Antibody Fv design against a Bacillota dihydroorotate dehydrogenase

This site on dihydroorotate dehydrogenase from Bacillota poses a mixed chemical problem. Hydrophobic strand residues lie beside helices carrying lysines, glutamates and asparagines, so a binder has to cover a greasy surface while accommodating charged and polar neighbours. Every structure and binding outcome here is computed, not measured.

The target sequence, which may be a single domain of the protein: MNILIVGGDRLDNIKNKLNKCGINKVNHITGRKKGDKKIEIPKNTDVVLVLTDFIGHSMTEIIKKQSKKNHTLIMFSKRSWICIEENIKNIFID

The starting Fv: VH: EVQLVESGGGLVQPGRSLRLSCTASGFDFEYYSMDWVRQAPGKGLEWVAEIDNEYFDYHTEYAESVKGRFTISRDDSKSIVYLQMNSLRTEDTALYYCTRVYTDGGPYGPRLGMDVWGKGTTVTVSS VL: DIQMTQSPSSVSASVGDRVTITCRASQSIFKLLNWYQQKPGKAPKLLIYKATNLQSGVPSRFSGSGSGTDFTLTISSLQPEDFASYFCQQSRDNRLTFGGGTKVEME

In silico complex, binder last:
Amino acid sequence: MNILIVGGDRLDNIKNKLNKCGINKVNHITGRKKGDKKIEIPKNTDVVLVLTDFIGHSMTEIIKKQSKKNHTLIMFSKRSWICIEENIKNIFID
Amino acid sequence: EVQLVESGGGLVQPGRSLRLSCTASGFDFEYYSMDWVRQAPGKGLEWVAEIDNEYFDYHTEYAESVKGRFTISRDDSKSIVYLQMNSLRTEDTALYYCTRVYTDGGPYGPRLGMDVWGKGTTVTVSS
Amino acid sequence: DIQMTQSPSSVSASVGDRVTITCRASQSIFKLLNWYQQKPGKAPKLLIYKATNLQSGVPSRFSGSGSGTDFTLTISSLQPEDFASYFCQQSRDNRLTFGGGTKVEME
């Protein structure tokens, strides 16, 4: 399963915990660069998880449009592991 | 108190048009995706169309069988969802249900199940 | 579109029986599967969402299981009010699809 996390600066602890749940393909976009680069959901992405604490409005709109165009699942969560775990486990794991 | 009430069904000839309406009450209509599902006599359920909320720019999706002929729309100020059905065919004959799609975590949440259904309105397309 | 294959198409059962209905998706839908009950002349009613979660007011004799492509609805002890049609439905894709339905009828 391929997950794209959008927002936040670093995910080291979150990536490790996702790996322990069997999710080993985690991509990350920090959401900091606007305007100069195309923001694109990777083709093989199963779900986009948007971290609401750390993302701008315009990045959110870009990701929402792409998720609908690509038929990619989109979810919103706070950065904390408890919130991320609840969203991921209830839909994707066990 | 949560209700969906469909109207606008009837008997029409092939090639004609109908507009269905669904009036919602008892919930914050603007936060939900709204769908149409139909059921031909003695048959199963067939998803027809969906319109998302404002937070997804009212994105629409259609079943392949109706794409290009049907248009879903909504008026959040009146809490009404519409289905404009053009170029009707005999295979469009069905009971048409209006549905609300439940989401977890507010207007951006993933679509889950259709937790509210109307009683439906009957469309009969016959010569 | 994601095809949903539901089996059996019908089952004859008696009150107290354990009834199992299966649903198979043409590709992984994770846990994004819902189950509905429809009694004759009535609109469908949501029973289970996200494969395993009971909707409020649904008796605990109903349970769902599965993930990926293979899903099961189980009625542990059939009651008279459970004679109805049952449909699975995926919500993984932008275009939703239903299974063909299973009619549970009295033997």
């Amino acid at each position: 399963m391929n997950i794209l996390i959008v927002g936040g600066d670093r995910l080291d602890n979150i990536k490790n915990k996702l790996n322990k749940c069997g999710i080993n393909k985690v991509n990350h976009i920090t959401g900091r660069k606007k305007g100069d680069k195309k923001i694109e959901i990777p083709k093989n992405t199963d779900v986009v998880l948007v971290l609401t604490d750390f993302i701008g409005h315009s990045m959110t709109e870009i990701i929402k449009k792409q998720s609908k165009k690509n038929h990619t699942l989109i979810m919103f969560s706070k950065r904390s592991w408890i919130c991320i775990e609840e969203n991921i486990k209830n839909i994707f794991i066990d | 108190e949560v209700q969906l009430v469909e109207s606008g069904g009837g008997l029409v000839q092939p090639g004609r048009s109908l507009r269905l309406s669904c009036t919602a009450s008892g919930f914050d209509f603007e936060y939900y995706s709204m769908d149409w599902v139909r059921q031909a006599p003695g048959k199963g359920l067939e998803w027809v169309a969906e319109i998302d909320n404002e937070y997804f720019d009212y994105h629409t999706e259609y079943a392949e069988s109706v794409k290009g002929r049907f248009t879903i729309s909504r008026d959040d100020s009146k809490s009404i969802v519409y289905l404009q059905m053009n170029s009707l065919r005999t295979e469009d004959t069905a009971l048409y249900y209006c549905t609300r799609v439940y989401t977890d975590g507010g207007p951006y949440g993933p679509r889950l199940g259709m937790d509210v259904w109307g009683k439906g309105t009957t469309v009969t397309v016959s010569s | 579109d994601i095809q949903m294959t539901q089996s059996p198409s019908s089952v004859s059962a008696s009150v107290g029986d354990r009834v199992t209905i299966t649903c198979r998706a043409s590709q992984s839908i994770f846990k994004l599967l819902n189950w509905y009950q429809q009694k004759p002349g009535k609109a469908p009613k949501l029973l289970i969402y996200k494969a395993t979660n009971l909707q409020s007011g649904v008796p605990s004799r109903f349970s769902g299981s599965g993930s990926g492509t293979d899903f099961t609805l189980t009625i542990s002890s059939l009651q008279p009010e459970d004679f109805a049609s049952y449909f699975c439905q995926q919500s993984r894709d932008n275009r939703l699809t239903f299974g063909g339905g299973t009619k549970v009828e009295m033997e």

Numbering runs sequentially along each chain and follows no antibody scheme. Each variant is built on and compared with the current lead, initially the starting Fv.

Heavy-chain p.Gly106Ser with light-chain p.Arg92Phe is predicted to bind worse. Light-chain Arg92 in CDR-L3 hydrogen-bonds to the backbone of target His71 and rests against target Leu73, while heavy-chain Gly106 in CDR-H3 has no stable contact. Phenylalanine cannot donate that bond, but the variant is not placed reliably, and either mutation could be responsible.

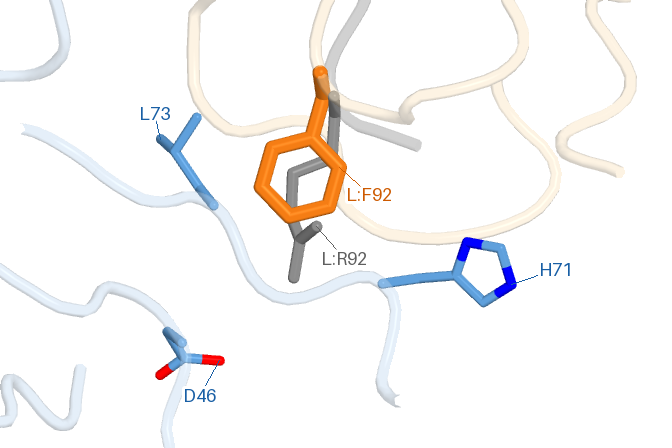
Light-chain p.Arg92Phe is shown near target Asp46, His71 and Leu73, with the old side chain gray, the new one orange and target residues blue. Here and below, any dashes link polar atoms that lie close in one sampled model; the text follows the consensus of the predictions, so the two can differ.

Light-chain p.Asn94Leu comes out behind in the prediction. This CDR-L3 asparagine hydrogen-bonds to the backbone of target Lys68 and touches target His71. The variant's position is uncertain, but leucine plausibly fits this polar edge less well than an amide.

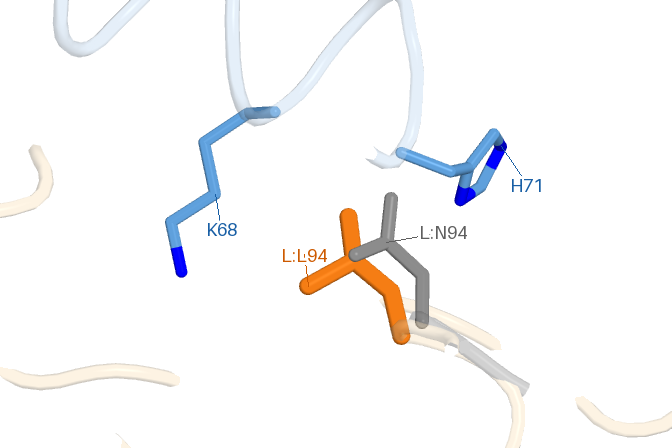
Light-chain p.Asn94Leu is shown beside target Lys68 and His71.

With heavy-chain p.Asp52Glu, p.Gly105Glu and p.Gly106Asn, the modelled interaction gets weaker. Heavy-chain Asp52 in CDR-H2 forms a salt bridge with target Lys68, and neither glycine has a steady partner. A longer acid might misalign that bridge, though no dependable structure emerges to separate the effects.

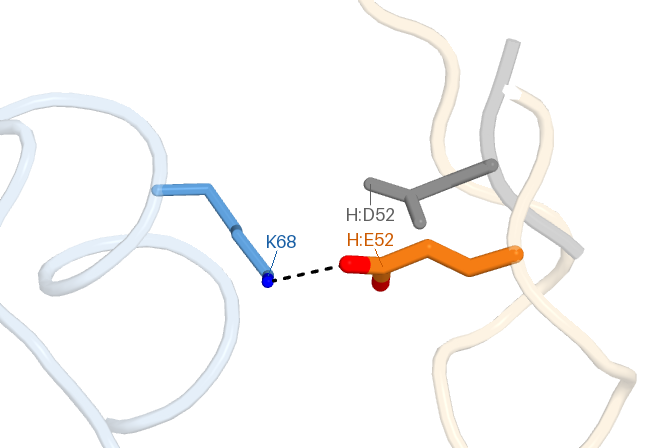
Heavy-chain p.Asp52Glu is shown beside target Lys68.

Heavy-chain p.Gly105Arg is predicted to bind far better and becomes the current lead. Where glycine makes no lasting contact, arginine reaches from CDR-H3 to lie against target Asn87 and hydrogen-bond with it. Heavy-chain Pro110 also gains contact with target Met75. The long polar side chain probably helps by extending the interface onto this helix.

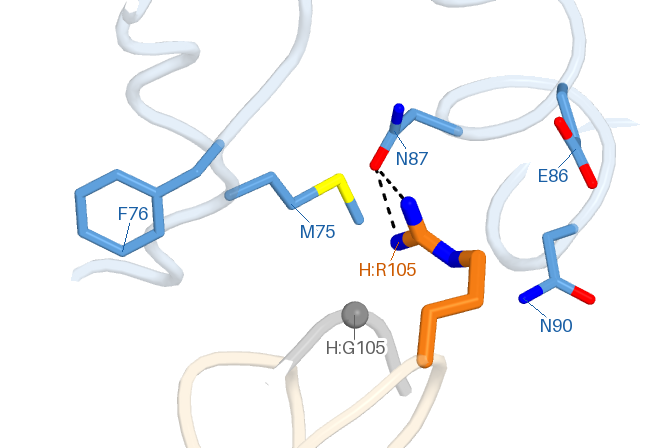
Heavy-chain p.Gly105Arg is shown with target Met75, Phe76, Glu86, Asn87 and Asn90.

Heavy-chain p.Phe56Trp, p.Arg105Val and p.Pro110Ile together leave predicted binding about the same and are not kept. In CDR-H2, tryptophan retains phenylalanine's contacts with target Lys64, Lys68 and Ile74 and adds Phe76. Valine loses target Asn87, while isoleucine covers target Met75 and Ile91 as proline does. Better hydrophobic packing may offset the missing arginine.

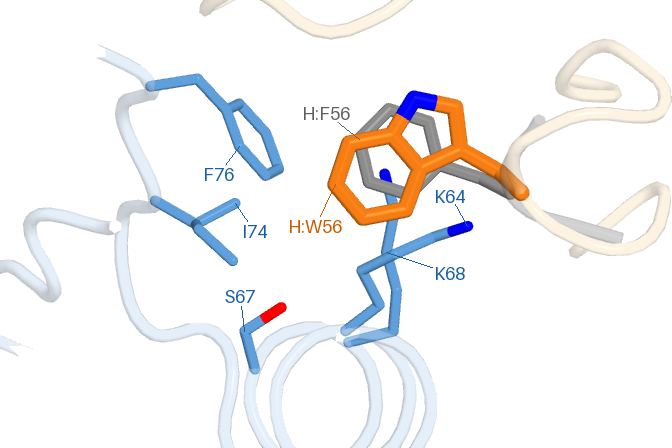
Heavy-chain p.Phe56Trp is shown among target Lys64, Ser67, Lys68, Ile74 and Phe76.

Heavy-chain p.Arg111Gly is predicted to weaken binding greatly. This CDR-H3 arginine sits near the like charge of target Lys68, yet removing it leaves no reliable binding geometry. The contacts do not explain the loss; glycine may loosen a loop that the arginine helps to shape.

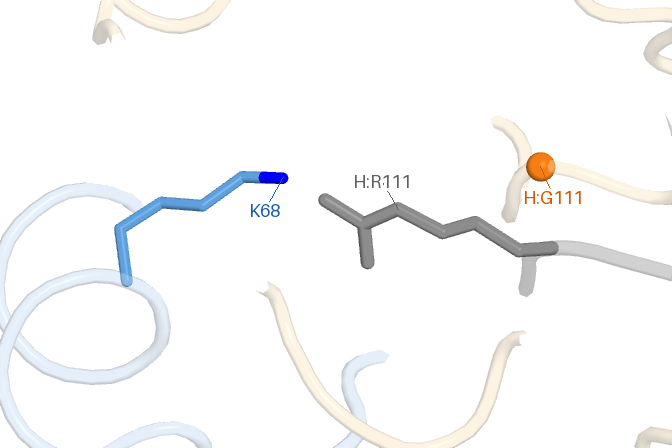
Heavy-chain p.Arg111Gly is shown near target Lys68.

Light-chain p.Asp93Ser is predicted to bind worse. The CDR-L3 aspartate presses against target His71 and hydrogen-bonds to it, whereas the shorter serine only grazes it. Losing that polar contact is the likely cost here.

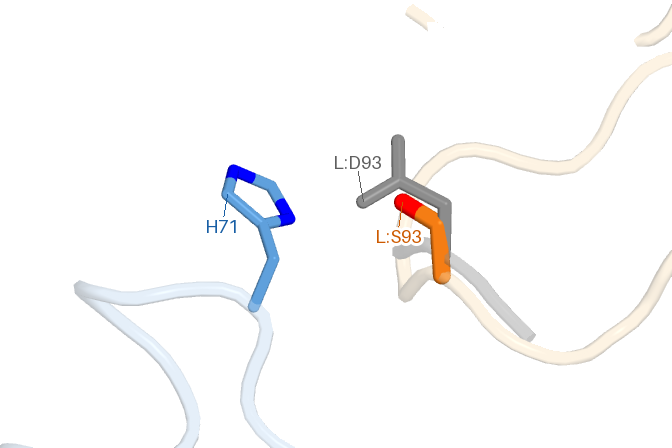
Light-chain p.Asp93Ser is shown beside target His71.

Heavy-chain p.Phe56Val comes out far behind in the prediction. The phenylalanine ring lies against target Lys64, Lys68 and Ile74, and without it the complex cannot be modelled with confidence. Lysine's long hydrocarbon stem makes a good surface for an aromatic ring, and valine is probably too small to span these residues.

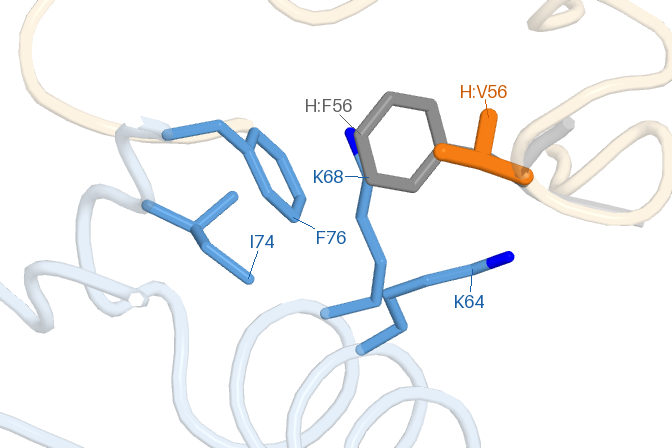
Heavy-chain p.Phe56Val is overlaid on the earlier design's pose, with target Lys64, Lys68, Ile74 and Phe76.

Combining heavy-chain p.Asp104Thr with light-chain p.Leu32Asn and p.Asn94Glu makes the modelled interaction much weaker. In the current lead, heavy-chain Asp104 in CDR-H3 hydrogen-bonds to target Asn90, light-chain Leu32 in CDR-L1 covers target Leu73 and Ile91, and light-chain Asn94 bonds to target Lys68 and His71. The new contacts are unresolved. A polar amide on the hydrophobic patch or an acid beside the target backbone could each be costly.

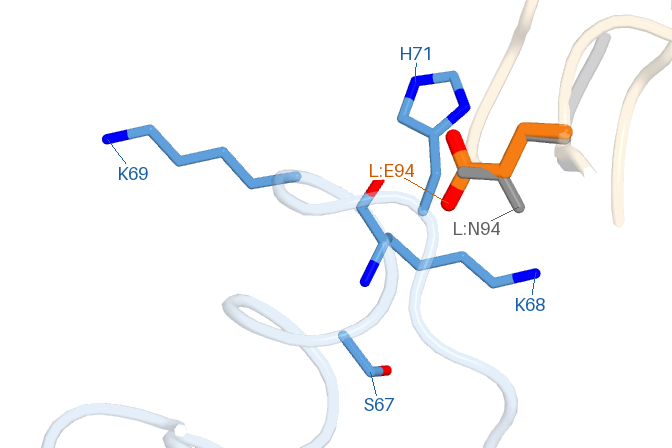
Light-chain p.Asn94Glu is overlaid on the earlier design's pose, with target Ser67, Lys68, Lys69 and His71.

Heavy-chain p.Asp104Leu and p.Gly106Pro, together with light-chain p.Asp93Ser, are predicted to weaken binding. Leucine gives up the bond to target Asn90, proline finds no partner, and serine again only brushes target His71. Heavy-chain Arg105 and Pro110 also lose their packing against target Asn87 and Met75, respectively, suggesting that CDR-H3 shifts.

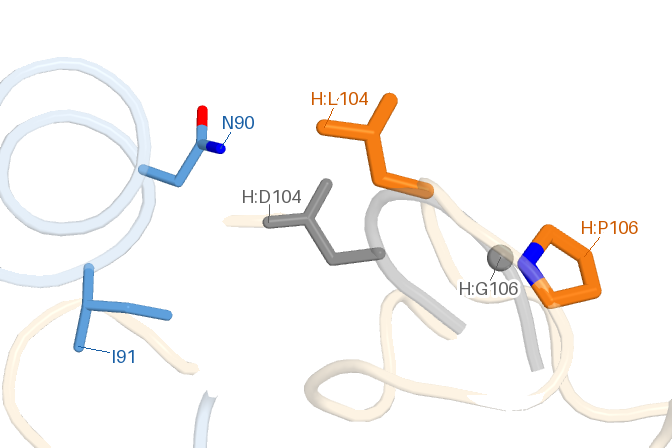
Heavy-chain p.Asp104Leu and p.Gly106Pro are shown near target Asn90 and Ile91.

The variant with heavy-chain p.Asp104Glu and light-chain p.Arg95Ser comes out behind in the prediction. The bond to target Asn90 fades to a marginal contact, as does the CDR-L3 arginine's packing against target His71. Heavy-chain Glu61 gains a hydrogen bond to that histidine, but packing is lost between heavy-chain Arg105 and target Asn87, and between light-chain Phe30 and target Leu73. These scattered losses may outweigh the gain.

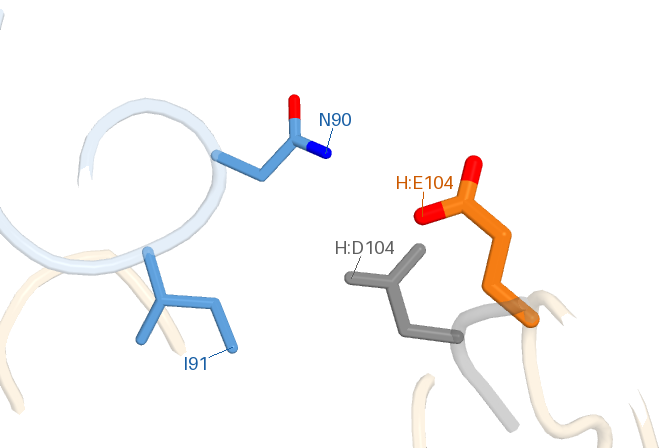
Heavy-chain p.Asp104Glu is shown near target Asn90 and Ile91.

With heavy-chain p.Phe56Ile, p.Asp57Ser and p.Asp104Gly, the Fv is predicted to bind far worse. The mutations remove, in order, the ring against target Lys64, Lys68 and Ile74, a like charge near target Glu61, and the side chain bonded to target Asn90. No trustworthy arrangement results. Loss of the ring is a likely cause, given the valine result, but it is not isolated here.

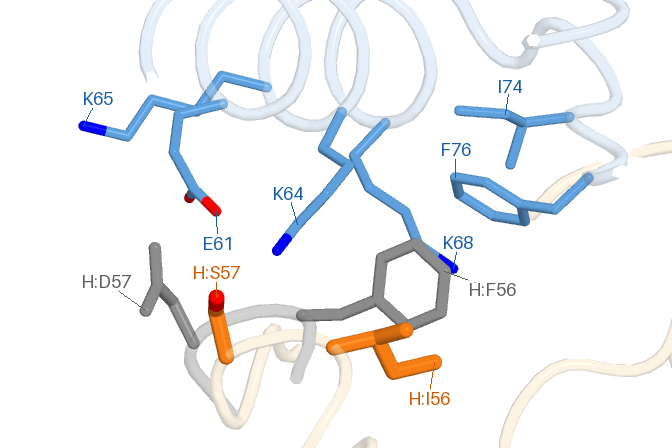
Heavy-chain p.Phe56Ile and p.Asp57Ser are overlaid on the earlier design's pose, with target Glu61, Lys64, Lys65, Lys68, Ile74 and Phe76.

Heavy-chain p.Tyr55Phe, p.Asp104Glu and p.Pro110Ile are predicted to strengthen binding, and all three enter the current lead. In CDR-H2, phenylalanine keeps tyrosine's backbone hydrogen bond to target Lys64 and its packing against target Lys64 and Phe76, none of which needs the hydroxyl. Isoleucine still covers target Met75 and Ile91, and heavy-chain Phe56 now reaches target Phe76. Glutamate has no steady partner, so the bond to target Asn90 appears dispensable. Closer hydrophobic packing may explain the gain, but no single mutation can be credited.

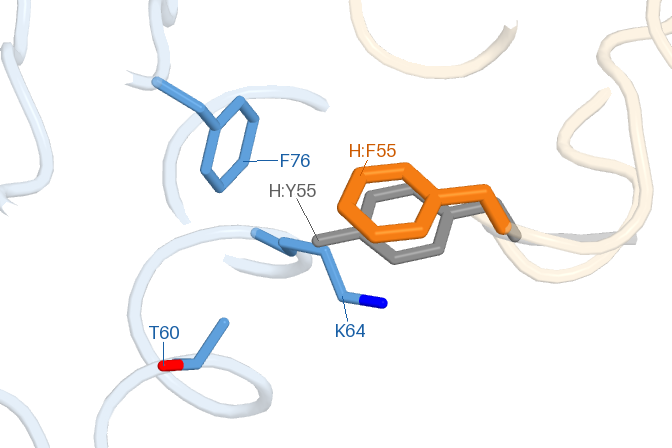
Heavy-chain p.Tyr55Phe is shown with target Thr60, Lys64 and Phe76.

With heavy-chain p.Tyr108Ser and light-chain p.Leu96Phe, the modelled interaction gets stronger, and both carry forward. The CDR-H3 serine touches target Phe76 as tyrosine does, and neither leucine nor phenylalanine at the CDR-L3 position steadily contacts the target. The contacts leave this improvement unexplained.

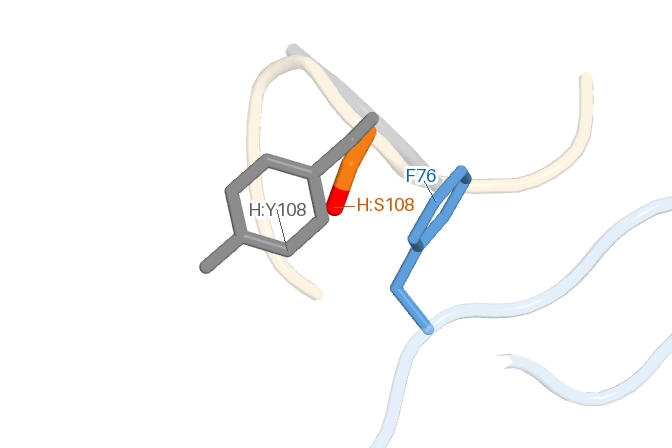
Heavy-chain p.Tyr108Ser is shown beside target Phe76.

Heavy-chain p.Leu112Ile with light-chain p.Asn53Thr and p.Arg95Ser comes out about level in the prediction, so the current lead stands. The CDR-H3 isoleucine newly grazes target Ile91, the CDR-L2 threonine has no more contact than asparagine, and serine nearly lets go of target His71. Light-chain Lys31 gains packing against target Asn90 and a salt bridge with target Asp94, and light-chain Lys50 meets target Ile91. However, heavy-chain Arg105 loses the salt bridge it has by now formed with target Glu86, and light-chain Asp93 loses its bond to target His71. The gains and losses plausibly cancel.

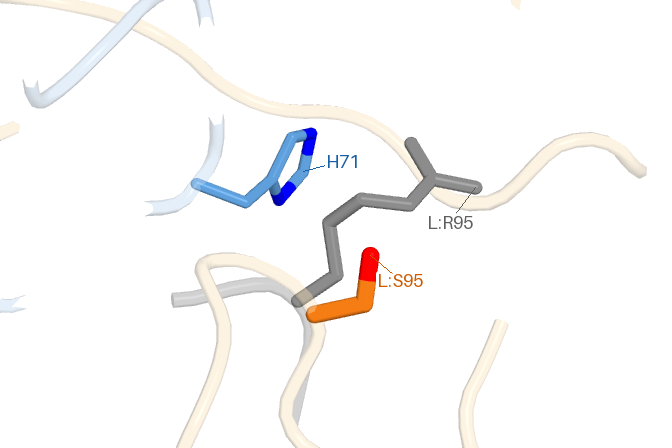
Light-chain p.Arg95Ser is shown beside target His71.

Light-chain p.Asp93Ser and p.Arg95Ser together leave predicted binding essentially unchanged and are not adopted. Light-chain Ser95 hardly reaches target His71, but this time light-chain Ser93 preserves the hydrogen bond to it. Light-chain Asn94 adds a backbone hydrogen bond to the same histidine, and light-chain Phe30 regains target Leu73. These contacts may be why replacing the aspartate is tolerated in this background.

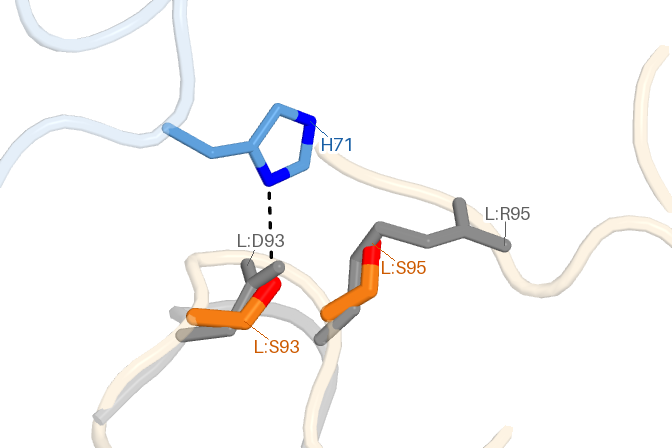
Light-chain p.Asp93Ser and p.Arg95Ser are shown with target His71.

The best design overall carries heavy-chain p.Tyr55Phe, p.Asp104Glu, p.Gly105Arg, p.Tyr108Ser and p.Pro110Ile, plus light-chain p.Leu96Phe. It is predicted to bind far better than the starting Fv, with a confidently modelled interface.

Its sequence: VH: EVQLVESGGGLVQPGRSLRLSCTASGFDFEYYSMDWVRQAPGKGLEWVAEIDNEFFDYHTEYAESVKGRFTISRDDSKSIVYLQMNSLRTEDTALYYCTRVYTERGPSGIRLGMDVWGKGTTVTVSS VL: DIQMTQSPSSVSASVGDRVTITCRASQSIFKLLNWYQQKPGKAPKLLIYKATNLQSGVPSRFSGSGSGTDFTLTISSLQPEDFASYFCQQSRDNRFTFGGGTKVEME

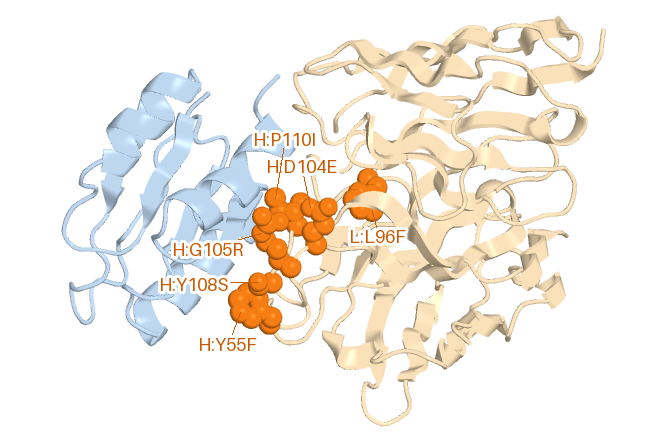
The whole final complex is shown with the target pale blue, the binder pale orange and side chains that differ from the start as orange spheres.

The predictions favor a hydrophobic centre with polar contacts around it. In the centre, aromatic rings at heavy-chain positions 55 and 56 together cover target Lys64, Lys68, Ile74 and Phe76. Heavy-chain Ile110 and light-chain Leu32 share target Leu73, Met75 and Ile91, while light-chain Phe30 lies against target Met1, Asp46 and Phe92.

At the rim, arginine at heavy-chain position 105, facing target Glu86 and Asn87, is the only mutation predicted to help on its own. Heavy-chain Asp52 pairs with target Lys68, light-chain Lys31 bonds through its backbone to target Ile91, and light-chain position 93 suits a hydrogen-bonding partner for target His71, aspartate more dependably than serine. The predictions argue against smaller aliphatic residues at heavy-chain position 56, leucine in place of light-chain Asn94, and glycine in place of heavy-chain Arg111, however unfavorable that arginine's charge may look.